The target is a U-box domain-containing protein from Emiliania huxleyi.

Target sequence: MAVAKRPPSVEEEEPPADFVCPITTEVMSDPVMAADGQSYERMAIERWLATKSTSPLTGEELEFTRLFPNHTLRRVIRQWQETARS

Starting minibinder: DEEDDVIIIIAEMHQIYLKNGSIKAVKKFLKKELKKISSKRVRKKIKRKAKRLFRIFARKKKKR

Predicted structure:
Amino acid sequence: MAVAKRPPSVEEEEPPADFVCPITTEVMSDPVMAADGQSYERMAIERWLATKSTSPLTGEELEFTRLFPNHTLRRVIRQWQETARS
Amino acid sequence: DEEDDVIIIIAEMHQIYLKNGSIKAVKKFLKKELKKISSKRVRKKIKRKAKRLFRIFARKKKKR
Repeated sequence: MAVAKRPPSVEEEEPPADFVCPITTEVMSDPVMAADGQSYERMAIERWLATKSTSPLTGEELEFTRLFPNHTLRRVIRQWQETARS
Repeated sequence: DEEDDVIIIIAEMHQIYLKNGSIKAVKKFLKKELKKISSKRVRKKIKRKAKRLFRIFARKKKKR
């Protein structure tokens, strides 16, 4: 059983844009949804909200700063990562 | 810290693109902001992330 990833290839395996955090440019490991309807990496959006109350994407004031874990997206991303490895 | 600077710059690039729809405008902003960053390490990180972001913009652009 290969727990280890296959070697990286020179071919690009681009993640779907929906799996990529817009402010880290990395695939999300803990996606959370903000009031603007966008999903972000939890730590990145928490850093943003520590000093701001606006959407990182639109610059408009968020109606609230509460974040909602996106468990379904997290699962889909994890599954995509596992199958892309094989 | 340095991570905050990276996140802020990337977020502002998104905001500019959403408002202008212009990759040229985003590149102009990025060039200006990179001049303010003295750390070569941080500038390289921002450039790498910006390159990924431009690829994302290209995939999403102008399908409308």

All structures and binding outcomes here were predicted by computation, not measured.

## Round 1: Asp4, His14 and Lys49

Asp4Ser, His14Asn and Lys49Tyr brought a large predicted loss against the starting design, which remained the reference. Originally, binder Asp4 and Lys49 formed salt bridges with target Arg47 and Glu26, respectively, while His14 hydrogen-bonded to the backbone of target Pro22. The variant could not be placed reliably on the target, and no single replacement could be blamed.

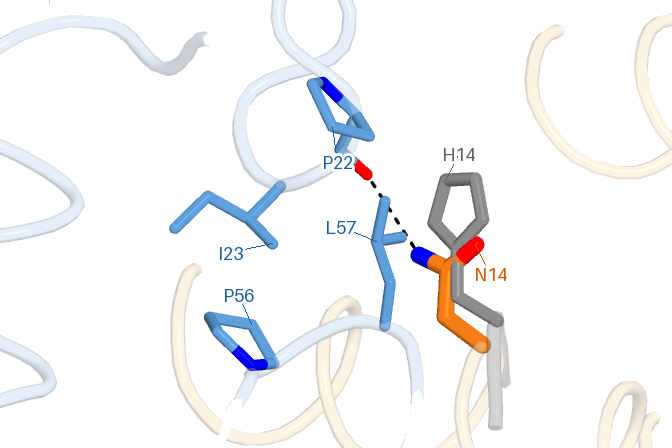
His14Asn near target Pro22 and Leu57, with the old side chain gray, the new one orange and target residues blue. These views use one predicted model apiece and draw its polar contacts as dashes; a bond that most other predictions lack is treated as absent in the text.

## Round 2: Glu3, Ile10 and His14

Glu3Ser, Ile10Met and His14Tyr were predicted to impair binding severely. Along the binder's first helix, the original residues had rested against target Arg47, Ile23, and Pro22 with Leu57, respectively. Tyrosine may have been too bulky for the histidine's site, but no dependable complex emerged to confirm that.

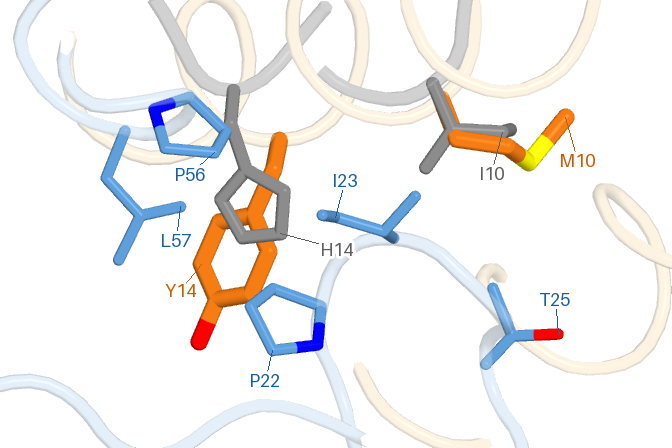
His14Tyr and Ile10Met with target Pro22, Ile23 and Leu57.

## Round 3: Asp4, Ala11 and Leu18

The combination of Asp4Tyr, Ala11Leu and Leu18Asp underperformed badly in silico, leaving the binder's position uncertain. It removed the charge paired with target Arg47, enlarged a small side chain lying against target Trp48 and Pro56, and put an acid where leucine had met target Thr58. Any of these could have contributed.

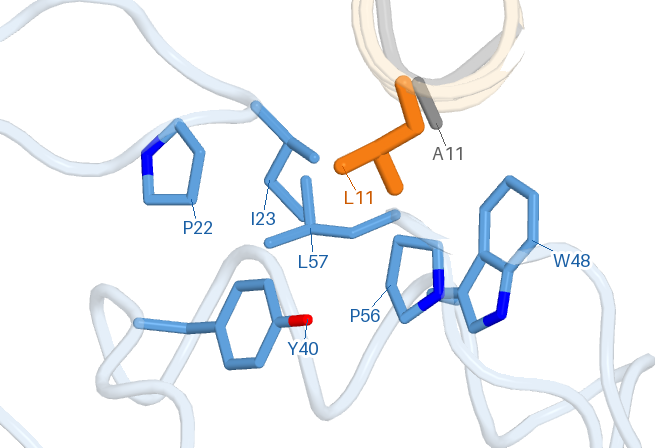
Ala11Leu overlaid on the reference pose, near target Trp48 and Pro56.

## Round 4: Lys49

On its own, Lys49Gln was expected to hurt. This lysine, in the binder's third helix, had hydrogen-bonded to the backbone of target Thr24, leaned on Thr25 and formed a salt bridge with Glu26. Neutral glutamine only grazed target residues 23 to 25, so the cost probably came from losing polar contacts with no substitute. Binder Leu18 also shifted from target Thr58 to Leu57.

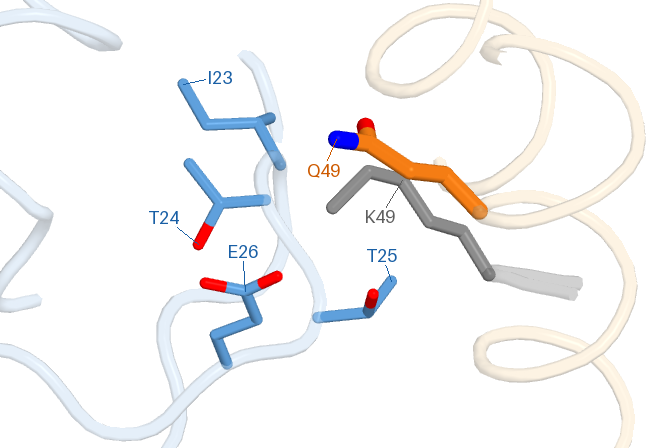
Lys49Gln beside target Ile23, Thr24, Thr25 and Glu26.

## Round 5: Gln15

Gln15Tyr was predicted to be highly damaging. From the first helix, the glutamine had hydrogen-bonded to the backbone of target Ser55 and Pro56 and lain along the loop through Thr58. The variant had no convincing binding mode, suggesting that a large, rigid ring could not stand in for a flexible amide here.

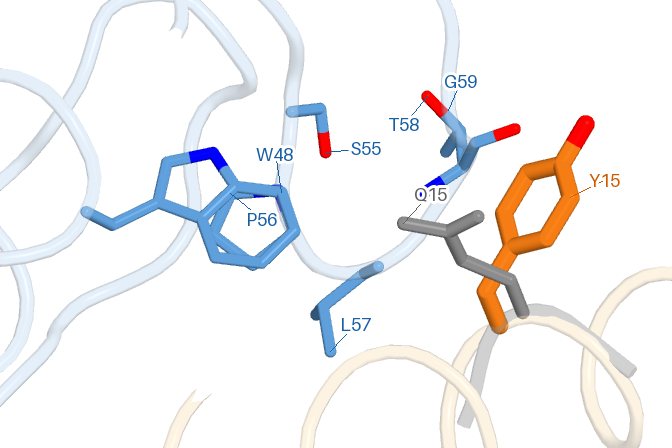
Gln15Tyr superimposed on the reference pose, with target Trp48 and Ser55 through Gly59.

## Round 6: Glu3 and Arg52

Pairing Glu3Arg with Arg52Lys gave a predicted loss. Binder Glu3 had touched target Arg47, whereas the like-charged Arg3 found no lasting partner. Binder Lys52 kept its positive charge, yet lost the salt bridge to target Glu26 and only brushed Thr25, perhaps for lack of arginine's reach. Smaller shifts appeared elsewhere, and the two replacements' effects could not be separated.

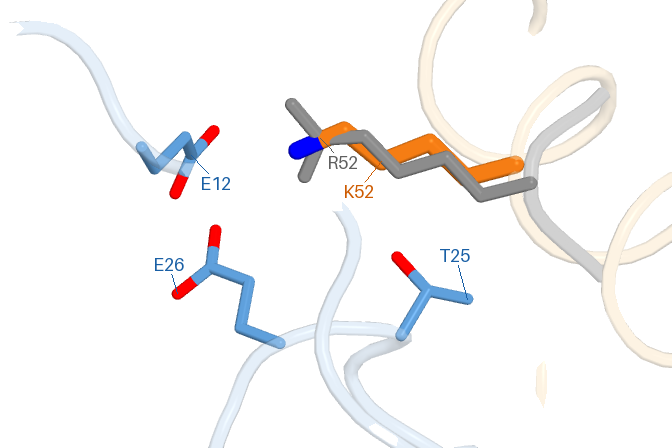
Arg52Lys with target Glu12, Thr25 and Glu26.

## Round 7: Asp1, Gln15 and Leu53

Asp1Ser, Gln15Leu and Leu53Val were expected to hurt greatly, and the modelled complex was unreliable. Binder Asp1 had scarcely reached target Arg47, while Leu53 had sat against target Thr25. Leucine at position 15 was a plausible culprit, since its side chain cannot make glutamine's hydrogen bonds, though the shorter valine may also have mattered.

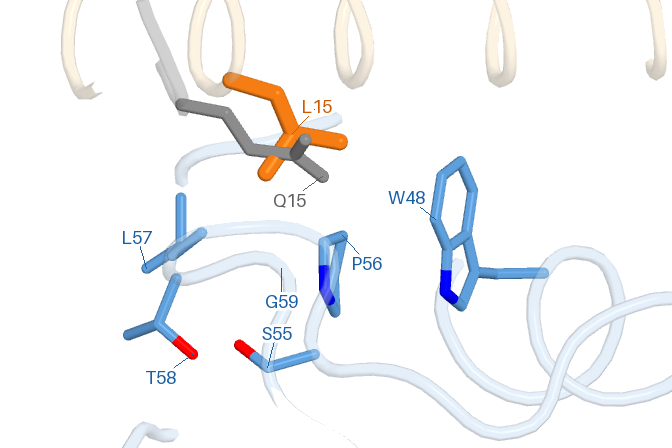
Gln15Leu beside the target loop from Ser55 to Gly59.

## Round 8: His14 and Lys49

With His14Asn and Lys49Leu, the design underperformed the reference by a wide margin in silico. Leucine could supply neither the lysine's salt bridge to target Glu26 nor its hydrogen bond to target Thr24. The residue facing target Pro22 changed too, however, and without a trustworthy placement the cause stayed open.

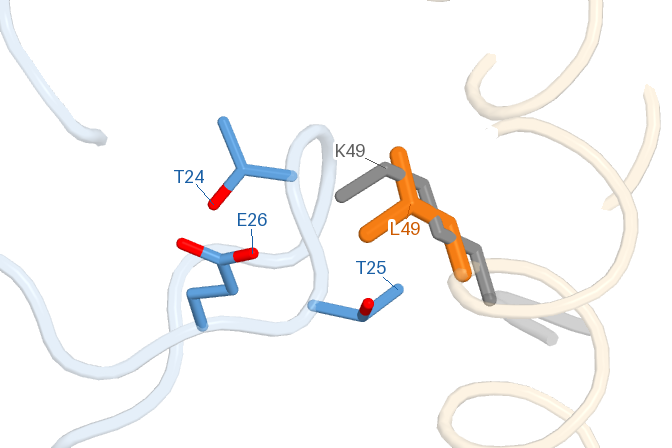
Lys49Leu near target Thr24, Thr25 and Glu26.

## Round 9: Glu3, Ile10 and Ala11

Glu3Asp, Ile10Met and Ala11Lys were predicted to impair binding. The first two conserved the general chemistry facing target Arg47 and Ile23. The third put a long, charged chain where a methyl group had met target Trp48 and Pro56. Crowding would fit both this result and round 3, but neither isolated position 11 or yielded reliable new contacts.

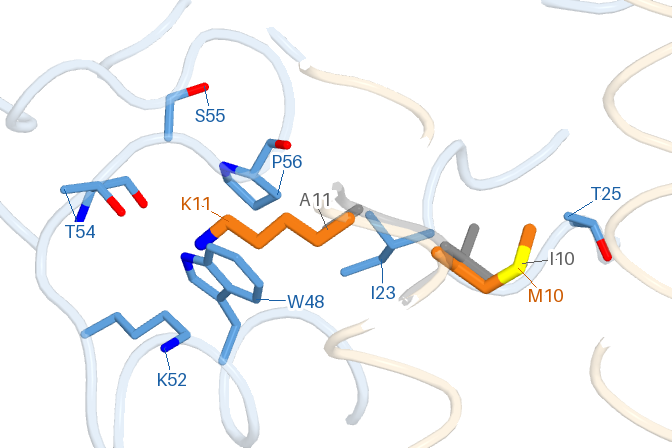
Ala11Lys and Ile10Met overlaid on the reference pose, with target Ile23, Trp48 and Pro56.

## Round 10: His14

The single replacement His14Met produced a large predicted loss, so the starting design was still the reference. Methionine is hydrophobic enough to suit target Pro22 and Leu57, but its side chain cannot donate a hydrogen bond to the Pro22 backbone. That missing bond may explain why the binder found no well-defined position.

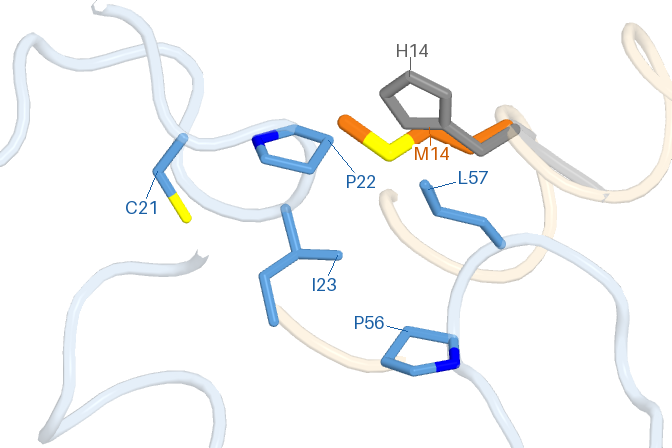
His14Met placed on the reference pose, near target Pro22 and Leu57.

## Round 11: Val6 and His14

Val6Ile with His14Asn outperformed the starting design in silico and became the reference. Binder Asn14 kept the hydrogen bond to target Pro22 and the packing against Pro22 and Leu57, consistent with a need for a compact donor. Neither valine nor isoleucine at position 6 steadily touched the target, so the contacts did not explain the gain. The result did suggest that the losses in rounds 1 and 8 depended on the replacements accompanying His14Asn.

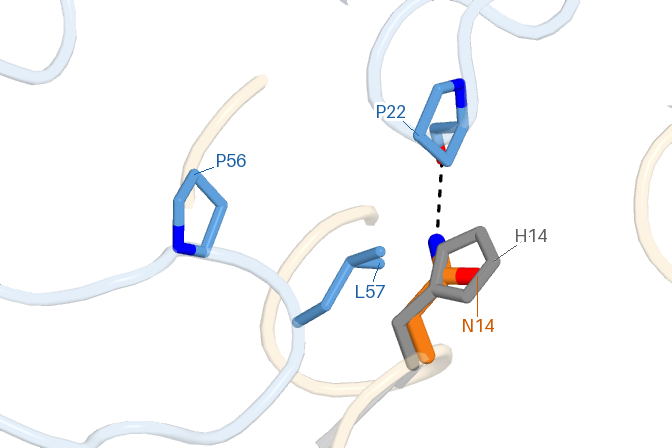
His14Asn with target Pro22, Pro56 and Leu57.

## Round 12: Asn14, Arg52 and Arg59

Together, Asn14Asp, Arg52Lys and Arg59Met were predicted to be severely damaging. Binder Arg59 had formed a salt bridge with target Glu14 and a hydrogen bond to the backbone of target Pro15, both impossible for methionine's side chain. Aspartate removed the donor facing target Pro22, and lysine displaced an arginine paired with target Glu26. Several anchors may have failed at once, though the complex was too uncertain to tell.

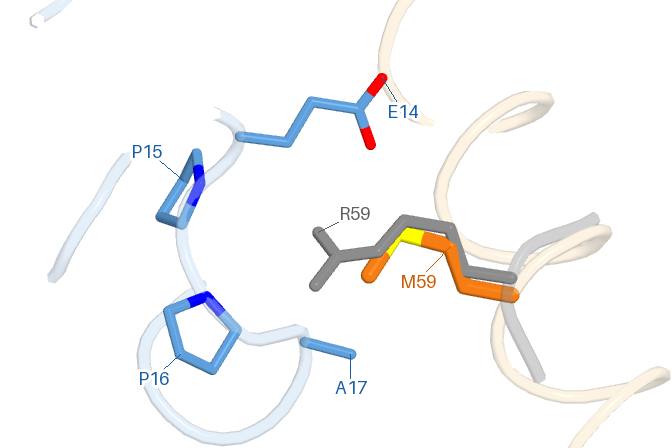
Arg59Met superimposed on the reference pose, beside target Glu14 through Ala17.

## Round 13: Ile10, Leu18 and Lys62

Ile10Met, Leu18His and Lys62Ala delivered a predicted gain, and all three were carried forward. Binder Met10 and His18 kept their predecessors' contacts with target Ile23 and Thr58, respectively, while position 62 had no steady partner before or after. Nearby, binder Ile7 traded contact with target Ile23 for Trp48. Flexible methionine may have let the first helix settle differently, but no one replacement could be credited.

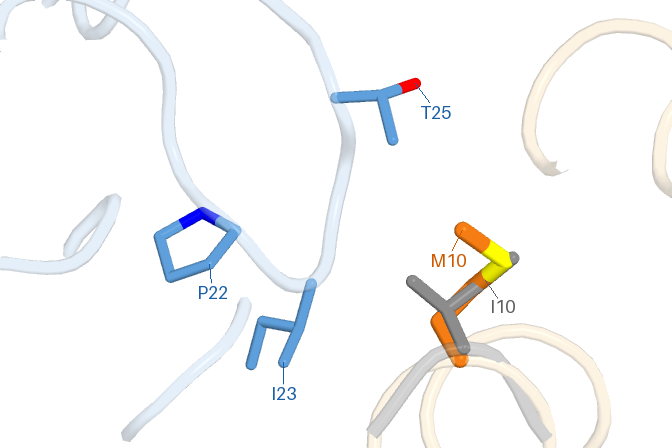
Ile10Met near target Pro22, Ile23 and Thr25.

## Round 14: Asp5

Asp5Arg was predicted to be tolerated, with essentially no change, and the reference kept its aspartate. Although position 5 lay in the first helix, neither side chain engaged the target consistently, which probably explains why even a charge reversal mattered so little.

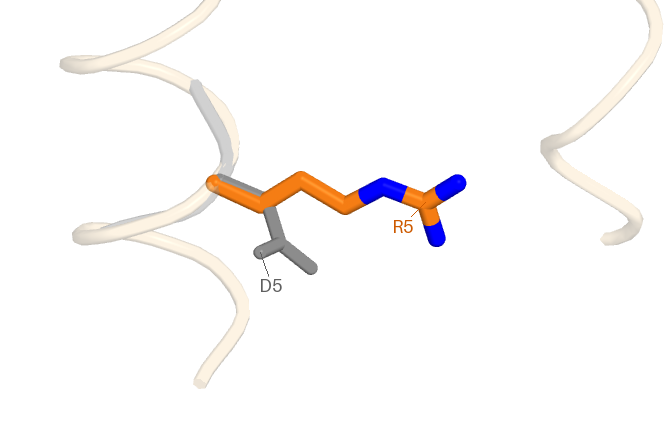
Asp5Arg, with no target residue close enough to be drawn.

## Round 15: Ile56

Ile56Leu was predicted to improve binding and joined the reference. In the binder's third helix, isoleucine had contacted target Val20; leucine kept that contact and also reached target Ala17. The two side chains are the same size, but leucine branches farther from the backbone, which apparently let it cover this small hydrophobic patch better.

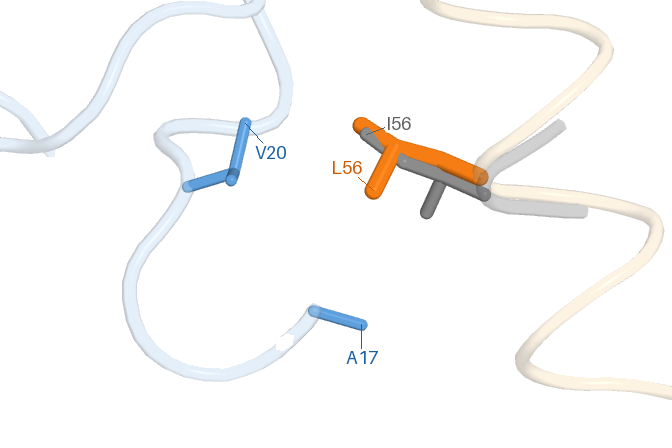
Ile56Leu with target Ala17 and Val20.

## Round 16: Gln15, Arg52 and Lys63

Gln15Asn, Arg52Met and Lys63Arg underperformed in silico and were dropped. Binder Gln15 had hydrogen-bonded to target Pro56 and lain along the loop through Gly59; the shorter asparagine made only a backbone-to-backbone hydrogen bond with target Leu57. Binder Met52 still touched target Thr25 but could not pair with Glu26. Since Arg63 preserved the salt bridge to target Asp18, the other two replacements were likelier causes.

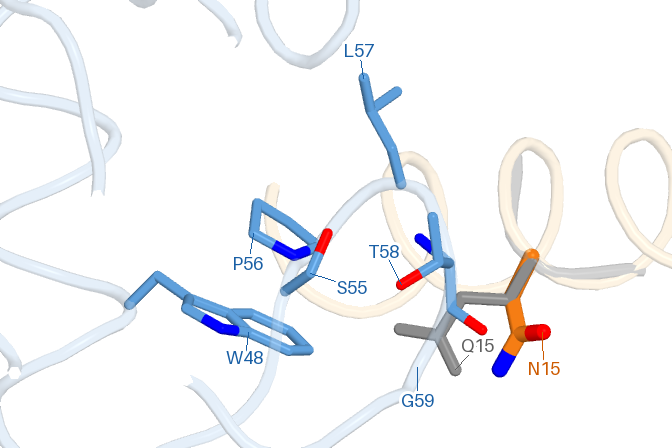
Gln15Asn with target Trp48 and Ser55 through Gly59.

## Round 17: Met10 and Arg59

Met10Phe plus Arg59Asn registered a predicted loss. Binder Phe10 held on to target Ile23 and added Thr25. Asn59, however, only skimmed target Ala17, giving up the arginine's salt bridge to target Glu14 and hydrogen bond to Pro15. Binder Lys63 also lost its bridge to target Asp18. A looser hold at the end of the third helix could explain the result, although phenylalanine was not tested alone.

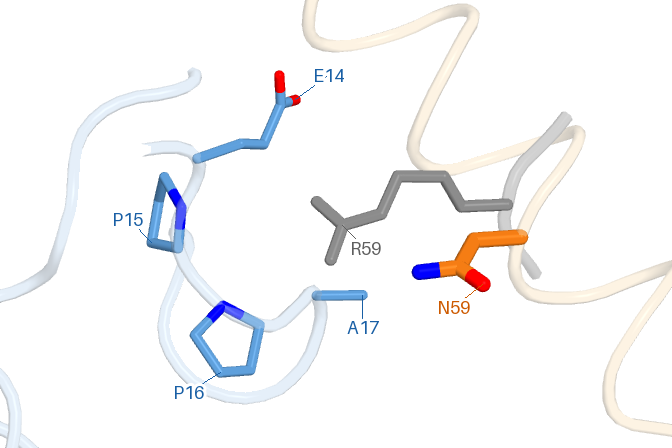
Arg59Asn near target Glu14, Pro15 and Ala17.

## Round 18: Lys49

Tried on the current reference, Lys49Gln was predicted to be tolerated, performing about equally, and was not adopted. The binder lost Lys49's links to target Thr24 and Glu26, as well as Lys63's salt bridge to target Asp18. Unlike in round 4, though, glutamine hydrogen-bonded to the backbone of target Ile23, which may have compensated. The same replacement can fare differently once the surrounding sequence has changed.

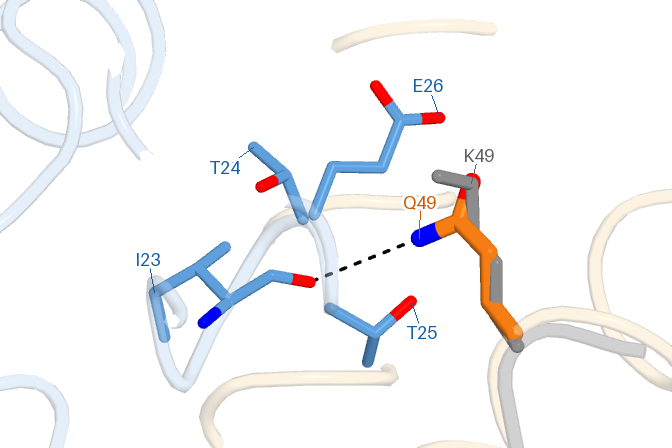
Lys49Gln alongside the target loop from Ile23 to Glu26.

## What the predictions favor

The best design emerged from round 15. It carried Val6Ile, Ile10Met, His14Asn, Leu18His, Ile56Leu and Lys62Ala, had a confidently modelled interface, and far outperformed the start in silico.

Final minibinder: DEEDDIIIIMAEMNQIYHKNGSIKAVKKFLKKELKKISSKRVRKKIKRKAKRLFRLFARKKAKR

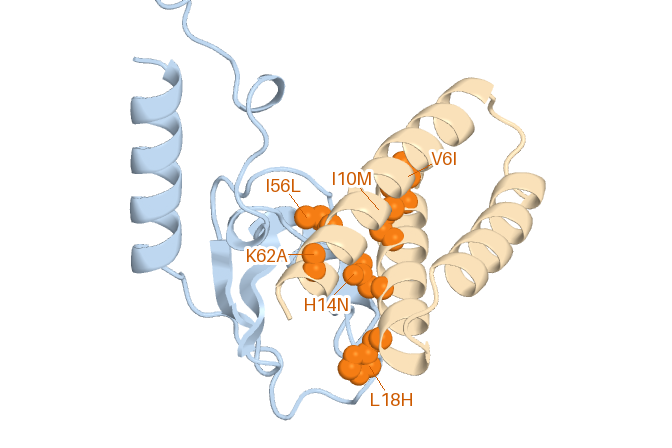
The final complex, with the target pale blue, the binder pale orange and side chains that differ from the start as orange spheres.

On the binder's first helix, the predictions favor a hydrophobic face: Ile7 and Ile8 against target Trp48, Met10 against target Ile23, and a small Ala11 against target Trp48 and Pro56. At one end, binder Asp1 and Asp4 pair with target Arg47. At the other, position 14 suits a compact hydrogen-bond donor, asparagine or histidine, for the backbone of target Pro22. Position 15 suits glutamine, with its reach and its amide for target Pro56, and His18 rests on target Thr58.

On the third helix, they favor Leu56 over target Ala17 and Val20, flanked by long, positive side chains: Arg52 for target Glu26 and Arg59 for target Glu14. The salt bridges from binder Lys49 and Lys63 appear more dispensable, at least when position 49 keeps a hydrogen bond to the target backbone.

The predictions argue most directly against methionine at binder position 14 and tyrosine at 15. With less certainty, because those replacements came in groups, they also discourage enlarging Ala11, shortening Gln15, or giving up the arginines at 52 and 59.